Minibinder variants against a plasmid stabilization protein

The target is a plasmid stabilization protein from the Rhizobium/Agrobacterium group.

Target sequence: MLSIVRTDRADEDLIEIWSYIAIENVVAADRVLDAIEARWQHLARHPYSGVARDDISPGIRHLVSGEYLTLYRLTGGAVEIIRVLHGRRKISSQVVF

Starting binder sequence: MLEEFKKIIREQKKEARQYMRNPGAALRLLDILEKVVDEAPSESEEERKRMLKKIAETLEILGIIFEKAKKELEEEEKKSQ

All structures and binding outcomes here are computed from models of the complex, not measured.

1. The binder's Val36, in helix 2, has no steady contact with the target. Would the V36W variant be expected to bind better or worse than the starting design? Prediction: Better. Trp36 rests against the target's Asp11, Glu12 and Ile15, so its large ring probably fills a gap that valine cannot span. This variant becomes the current lead.

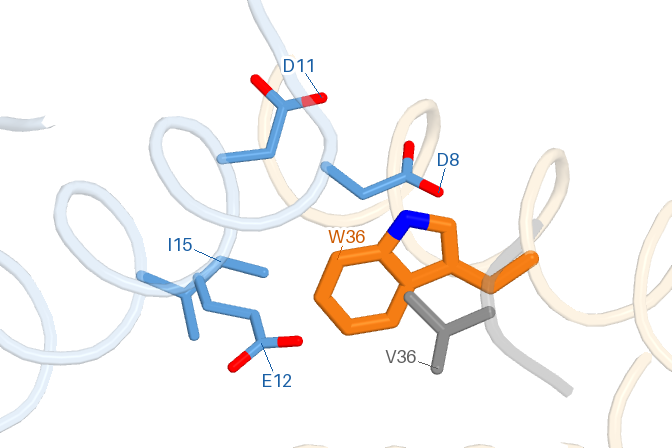
V36W is shown with the old side chain in gray, the new one in orange, and the target's Asp8, Asp11, Glu12 and Ile15 in blue. Only one of the repeated predictions is pictured each time, with dashes for its possible hydrogen bonds; the text follows the consensus of the predictions, so the two can differ.

2. The binder's Leu33, in helix 2, only grazes the target's Ile15. Were the binder to carry L33F, how would it fare against the current lead? Prediction: Likely worse. Phe33 meets Ile15 more fully, but the binder's Met20, Lys35 and Ile65 lose contact with the target's Trp18, Asp8 and Ile23, respectively. The bulkier ring may shift how the binder sits. Leu33 stays.

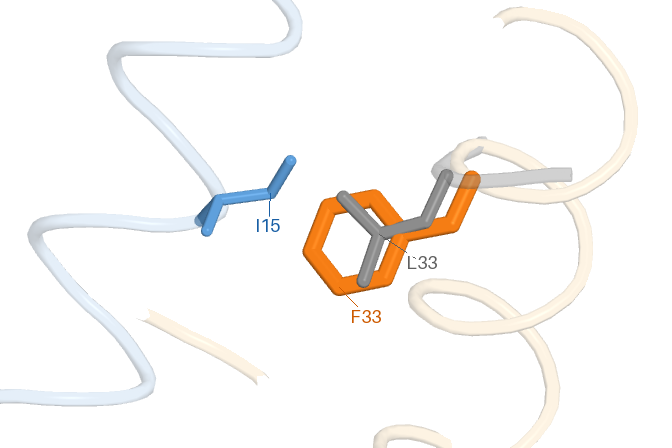
L33F is shown beside the target's Ile15.

3. The binder's Glu39, in helix 2, lies near another negative charge, the target's Asp8. Does E39K weaken or strengthen the modelled grip? Prediction: Neither; it is essentially unchanged from the current lead. Lys39 forms a salt bridge with Asp8 while the binder's Lys35 loses its own, so one pairing may simply replace another. The edit is not kept.

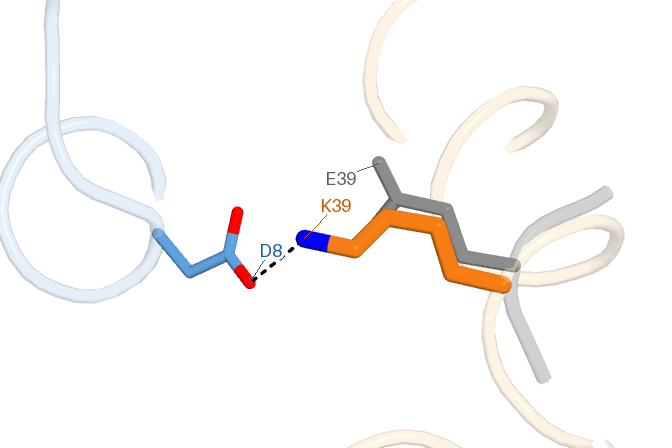
E39K is shown beside the target's Asp8.

4. The binder's Lys68, in helix 3, hydrogen-bonds to the backbone of the target's Ile23. Would the K68W variant be expected to bind better or worse than the current lead? Prediction: Worse. Trp68 merely brushes Ile23. The binder's Ala25 and Arg28 gain packing against the target's Asp30 and Glu37, but Ala25 leaves the target's Trp18, and the binder's Met20 leaves both Trp18 and Val26. Those losses and the missing hydrogen bond probably outweigh the gains. Lys68 stays.

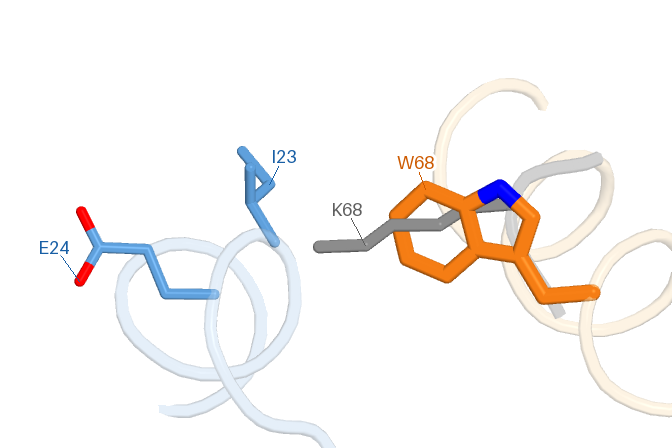
K68W is shown with the target's Ile23 and Glu24.

5. The binder's Trp36 lies against the target's Asp11, Glu12 and Ile15. Were the binder to carry W36Y, how would it fare? Prediction: Likely on par with the current lead. Tyr36 contacts the target's Asp8 and Glu12 and hydrogen-bonds to the Asp8 backbone, which may make up for leaving Asp11 and Ile15. Either aromatic seems to serve, and Trp36 is retained.

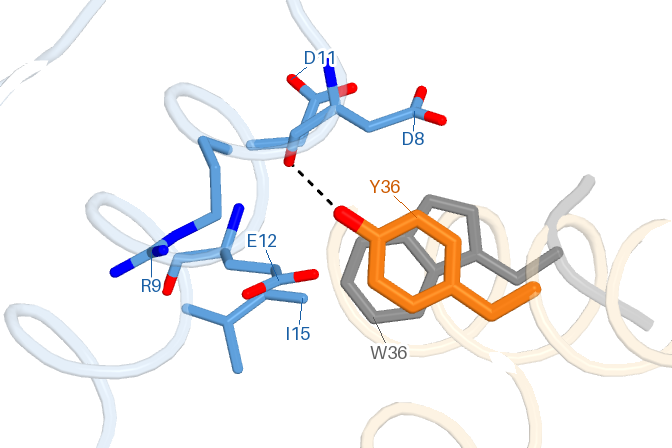
W36Y is shown with the target's Asp8, Arg9, Asp11, Glu12 and Ile15.

6. The binder's Lys54, in helix 3, forms a salt bridge with the target's Glu16. Does K54F weaken or strengthen the modelled grip relative to the current lead? Prediction: It strengthens it greatly. Phe54 settles against the target's Glu12, Ile15 and Glu16, and the binder's Trp36 now also reaches the target's Asp8. Covering Ile15 and the carbon stems of the glutamates is probably worth more than the salt bridge. K54F joins V36W in the current lead.

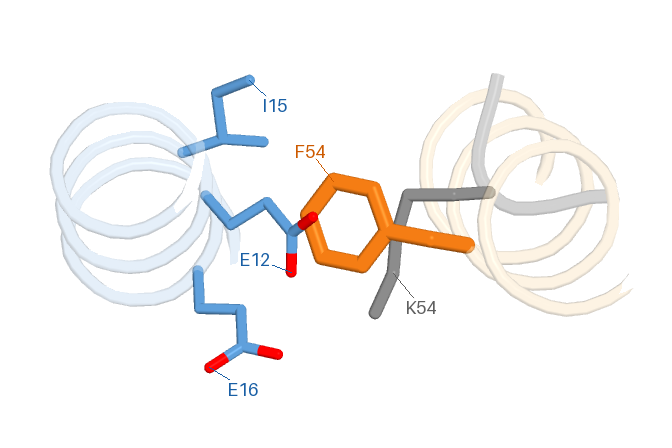
K54F is shown with the target's Glu12, Ile15 and Glu16.

7. The binder's Ala25, in helix 2, touches the target's Trp18. Would the A25R variant be expected to bind better or worse than the current lead? Prediction: Neither; about the same. Arg25 keeps that contact, lies along the target's Asp30 and Leu33, and forms salt bridges with its Asp34 and Glu37. The cost of immobilizing a long side chain and stripping water from charges may cancel the benefit. Ala25 stays.

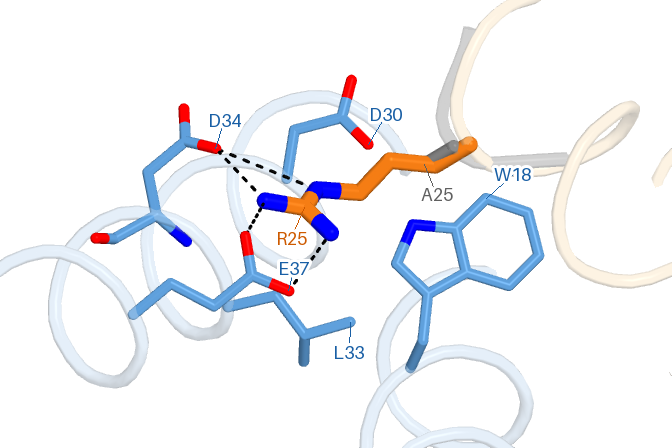
A25R is shown with the target's Trp18, Asp30, Leu33, Asp34 and Glu37.

8. The binder's Met20, in a loop, nestles against the target's Trp18 and Val26. Were the binder to carry M20S, how would it fare? Prediction: Likely worse than the current lead. Ser20 makes no lasting contact, presumably because it is too short and polar to cover this hydrophobic patch. Met20 is retained.

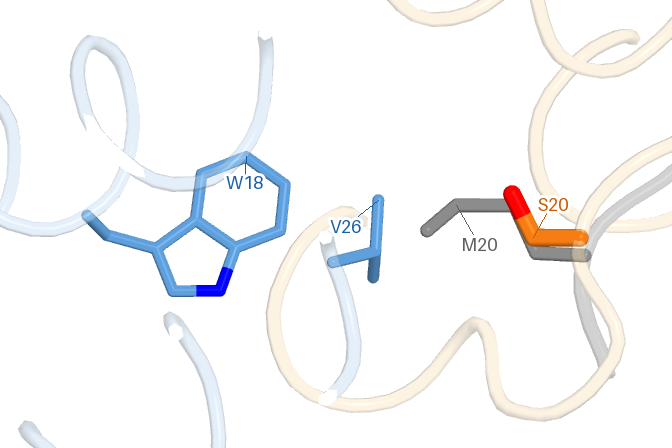
M20S is shown with the target's Trp18 and Val26.

9. The binder's loop residue Asn22 just reaches the target's Asp30. Does N22H weaken or strengthen the modelled grip? Prediction: Neither; it is much like that of the current lead. His22 makes the same glancing contact, suggesting that this position contributes little. The edit is set aside.

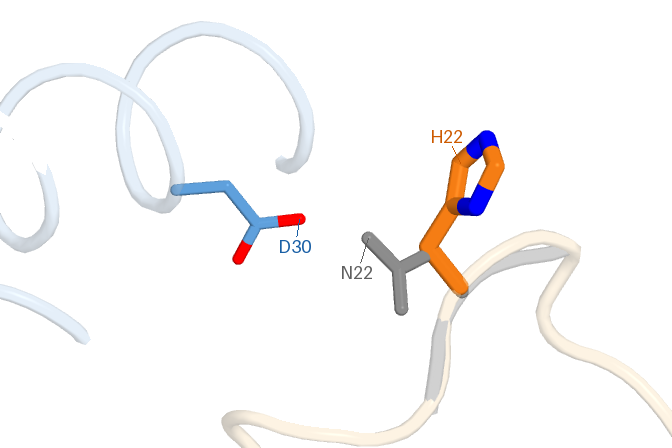
N22H is shown beside the target's Asp30.

10. The binder's Arg28, in helix 2, forms a salt bridge with the target's Glu37. Would the R28M variant be expected to bind better or worse than the current lead? Prediction: About the same. Met28 gives up the bridge and only skims the target's Leu33, so the charge pair probably adds little. Arg28 stays.

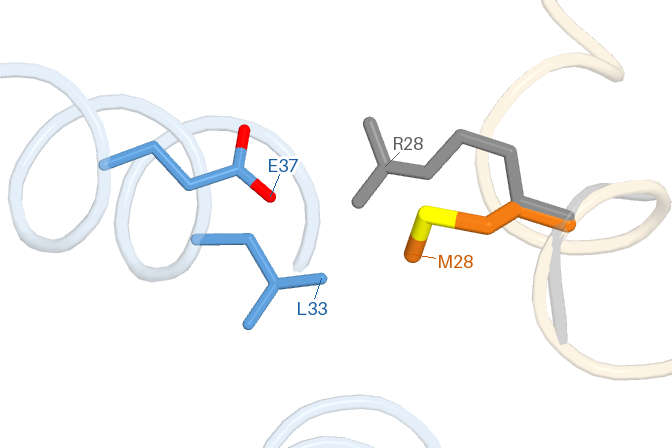
R28M is shown with the target's Leu33 and Glu37.

11. In binder helix 3, Phe54 contacts the target's Glu12, Ile15 and Glu16, while Ile65 contacts the target's Trp18, Ser19, Ala22 and Ile23. Were the binder to carry F54W/I65W, how would it fare? Prediction: Likely far worse than the current lead. The binder cannot be placed reliably on the target, so its new contacts are unknown. Tryptophan may overcrowd either site, but the effects cannot be separated. Neither edit is kept.

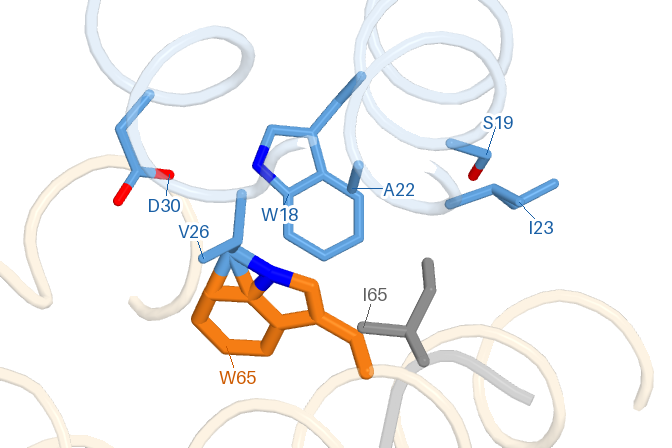
I65W is shown with the target's Trp18, Ser19, Ala22, Ile23, Val26 and Asp30.

12. The binder's Ile61, in helix 3, sits against the target's Ser19, Tyr20 and Ile23. Does I61V weaken or strengthen the modelled grip? Prediction: Neither; it is essentially that of the current lead. Val61 reaches the same residues, so the smaller branched side chain appears sufficient. Ile61 is retained.

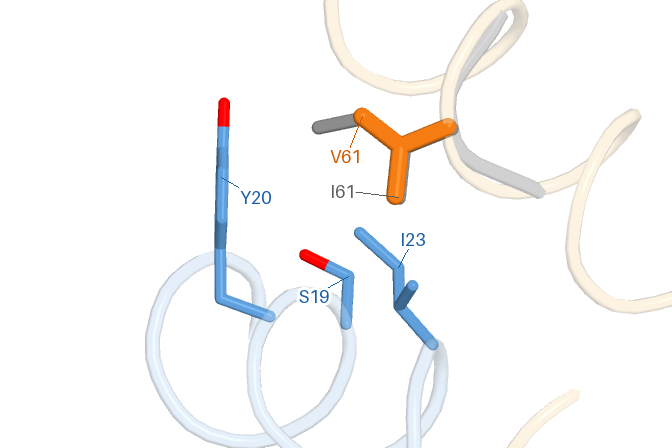
I61V is shown with the target's Ser19, Tyr20 and Ile23.

13. The binder's Glu39 still lies near the like charge of the target's Asp8. Would the E39T variant be expected to bind better or worse than the current lead? Prediction: Neither; about the same. Thr39 has no steady target contact, and the binder's Arg50 now lies near the target's Arg9, also positive. Since neither reversing nor removing the charge at position 39 helps, repulsion there is probably minor. Glu39 stays.

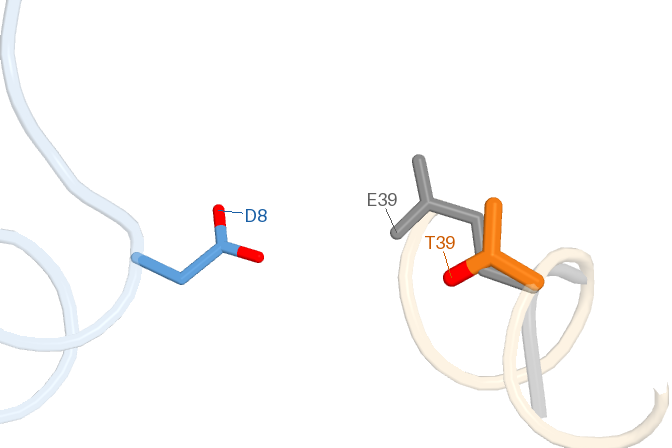
E39T is shown beside the target's Asp8.

14. The binder's Ile32, in helix 2, contacts the target's Asp11 and Ile15, and the binder's Phe54 covers the target's Glu12, Ile15 and Glu16. Were the binder to carry I32N/F54R, how would it fare? Prediction: Likely far worse than the current lead. The modelled complex is too uncertain to show contacts. Although arginine could pair with the glutamates, losing hydrophobic cover around Ile15 is a plausible cost. Neither edit can be blamed alone, and both are dropped.

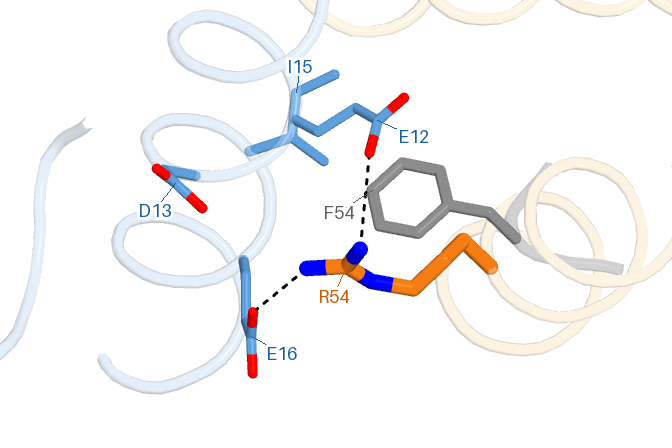
F54R is shown with the target's Glu12, Asp13, Ile15 and Glu16.

15. The binder's Leu29, in helix 2, rests on the target's Ile15 and Trp18, while the binder's loop residue Glu43 has no steady target contact. Does L29F/E43K weaken or strengthen the modelled grip relative to the current lead? Prediction: It strengthens it. Phe29 keeps leucine's partners and adds the target's Leu14 and Leu33, while Lys43 grazes the target's Asp8. The binder's Ala26 and Ile32 lose contact with Trp18 and Ile15, respectively, and its Arg28 and Arg50 lie near the target's like-charged Arg6 and Arg9. Broader hydrophobic packing may explain the gain, as may a more suitable charge near Asp8, but no variant isolates either edit. Both enter the current lead.

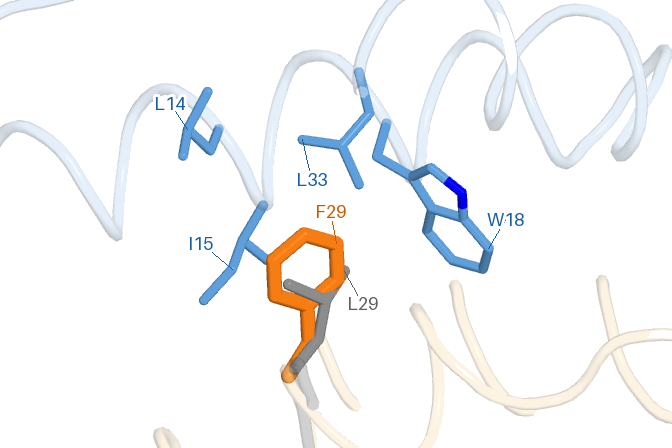
L29F is shown with the target's Leu14, Ile15, Trp18 and Leu33.

16. The binder's Ile32 now contacts the target's Asp11, and the binder's Ile61 meets the target's Ser19, Tyr20 and Ile23. Would the I32P/I61A variant be expected to bind better or worse than the current lead? Prediction: Worse. Pro32 only brushes the target's Ile15, and Ala61 hardly reaches Ser19 and Ile23. The binder's Ile64 picks up Ile23, but its Met20 loses the target's Trp18. Proline may distort helix 2, alanine may be too small, or both. Neither edit is kept.

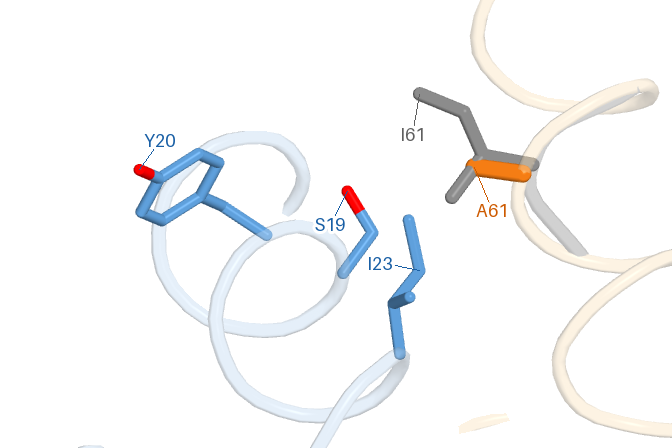
I61A is shown with the target's Ser19, Tyr20 and Ile23.

17. The binder's Gly63, in helix 3, makes no lasting contact with the target. Were the binder to carry G63N, how would it fare? Prediction: Likely on par with the current lead. Asn63 makes none either, probably because the position lies outside the interface. Gly63 stays.

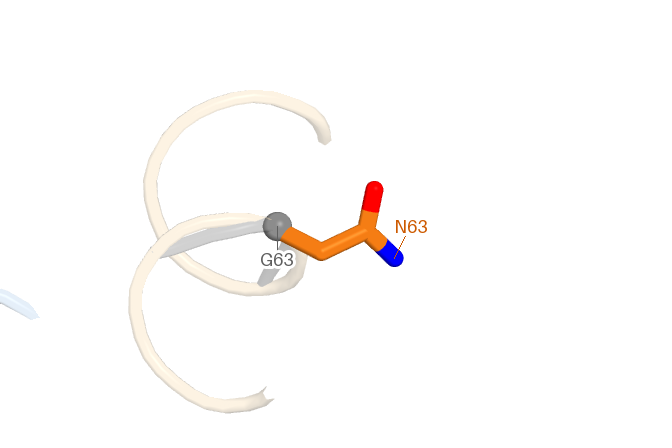
G63N is shown with no target residue close enough to draw.

The best design overall carries L29F/V36W/E43K/K54F. It is predicted to bind far better than the starting design, and its interface is modelled with confidence.

Final binder sequence: MLEEFKKIIREQKKEARQYMRNPGAALRFLDILEKWVDEAPSKSEEERKRMLKFIAETLEILGIIFEKAKKELEEEEKKSQ

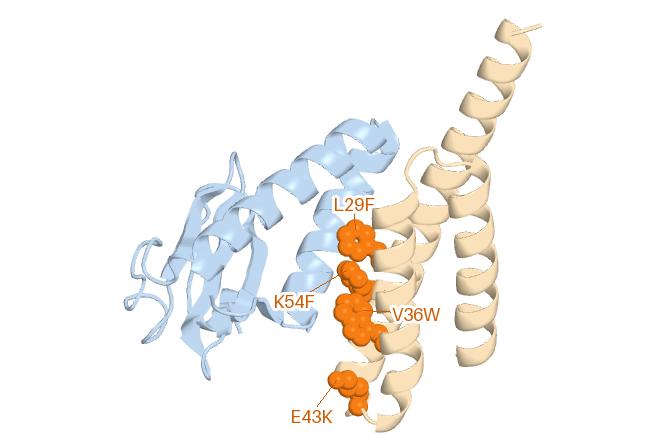
The final complex is shown with the target in pale blue, the binder in pale orange, and side chains that differ from the start as orange spheres.

The predictions favor a binder that covers the target's helical surface around Ile15, Trp18 and Ile23 with hydrophobic side chains. The clearest preferences are phenylalanine at binder position 54, over the target's Glu12 and Ile15, and tryptophan or tyrosine at 36, near the target's Asp8 and Glu12. Methionine at 20 is favored over serine for reaching the target's Trp18 and Val26. Phenylalanine at 29 is also favored, though only tested together with Lys43.

Along binder helix 3, position 61 accepts isoleucine or valine, Leu62 and Ile65 lie against the target's Trp18, and Lys68, with its hydrogen bond to the target's backbone, is preferred to tryptophan. Salt bridges appear to matter less than packing, since adding or removing them through binder positions 25, 28 and 39 leaves predicted binding about the same.

Bulk is not favored everywhere: the predictions argue against phenylalanine at binder position 33 and against tryptophans at 54 and 65 together. They also disfavor the paired edits I32N/F54R and I32P/I61A, which trade large hydrophobic side chains at the interface for polar, small or helix-breaking ones.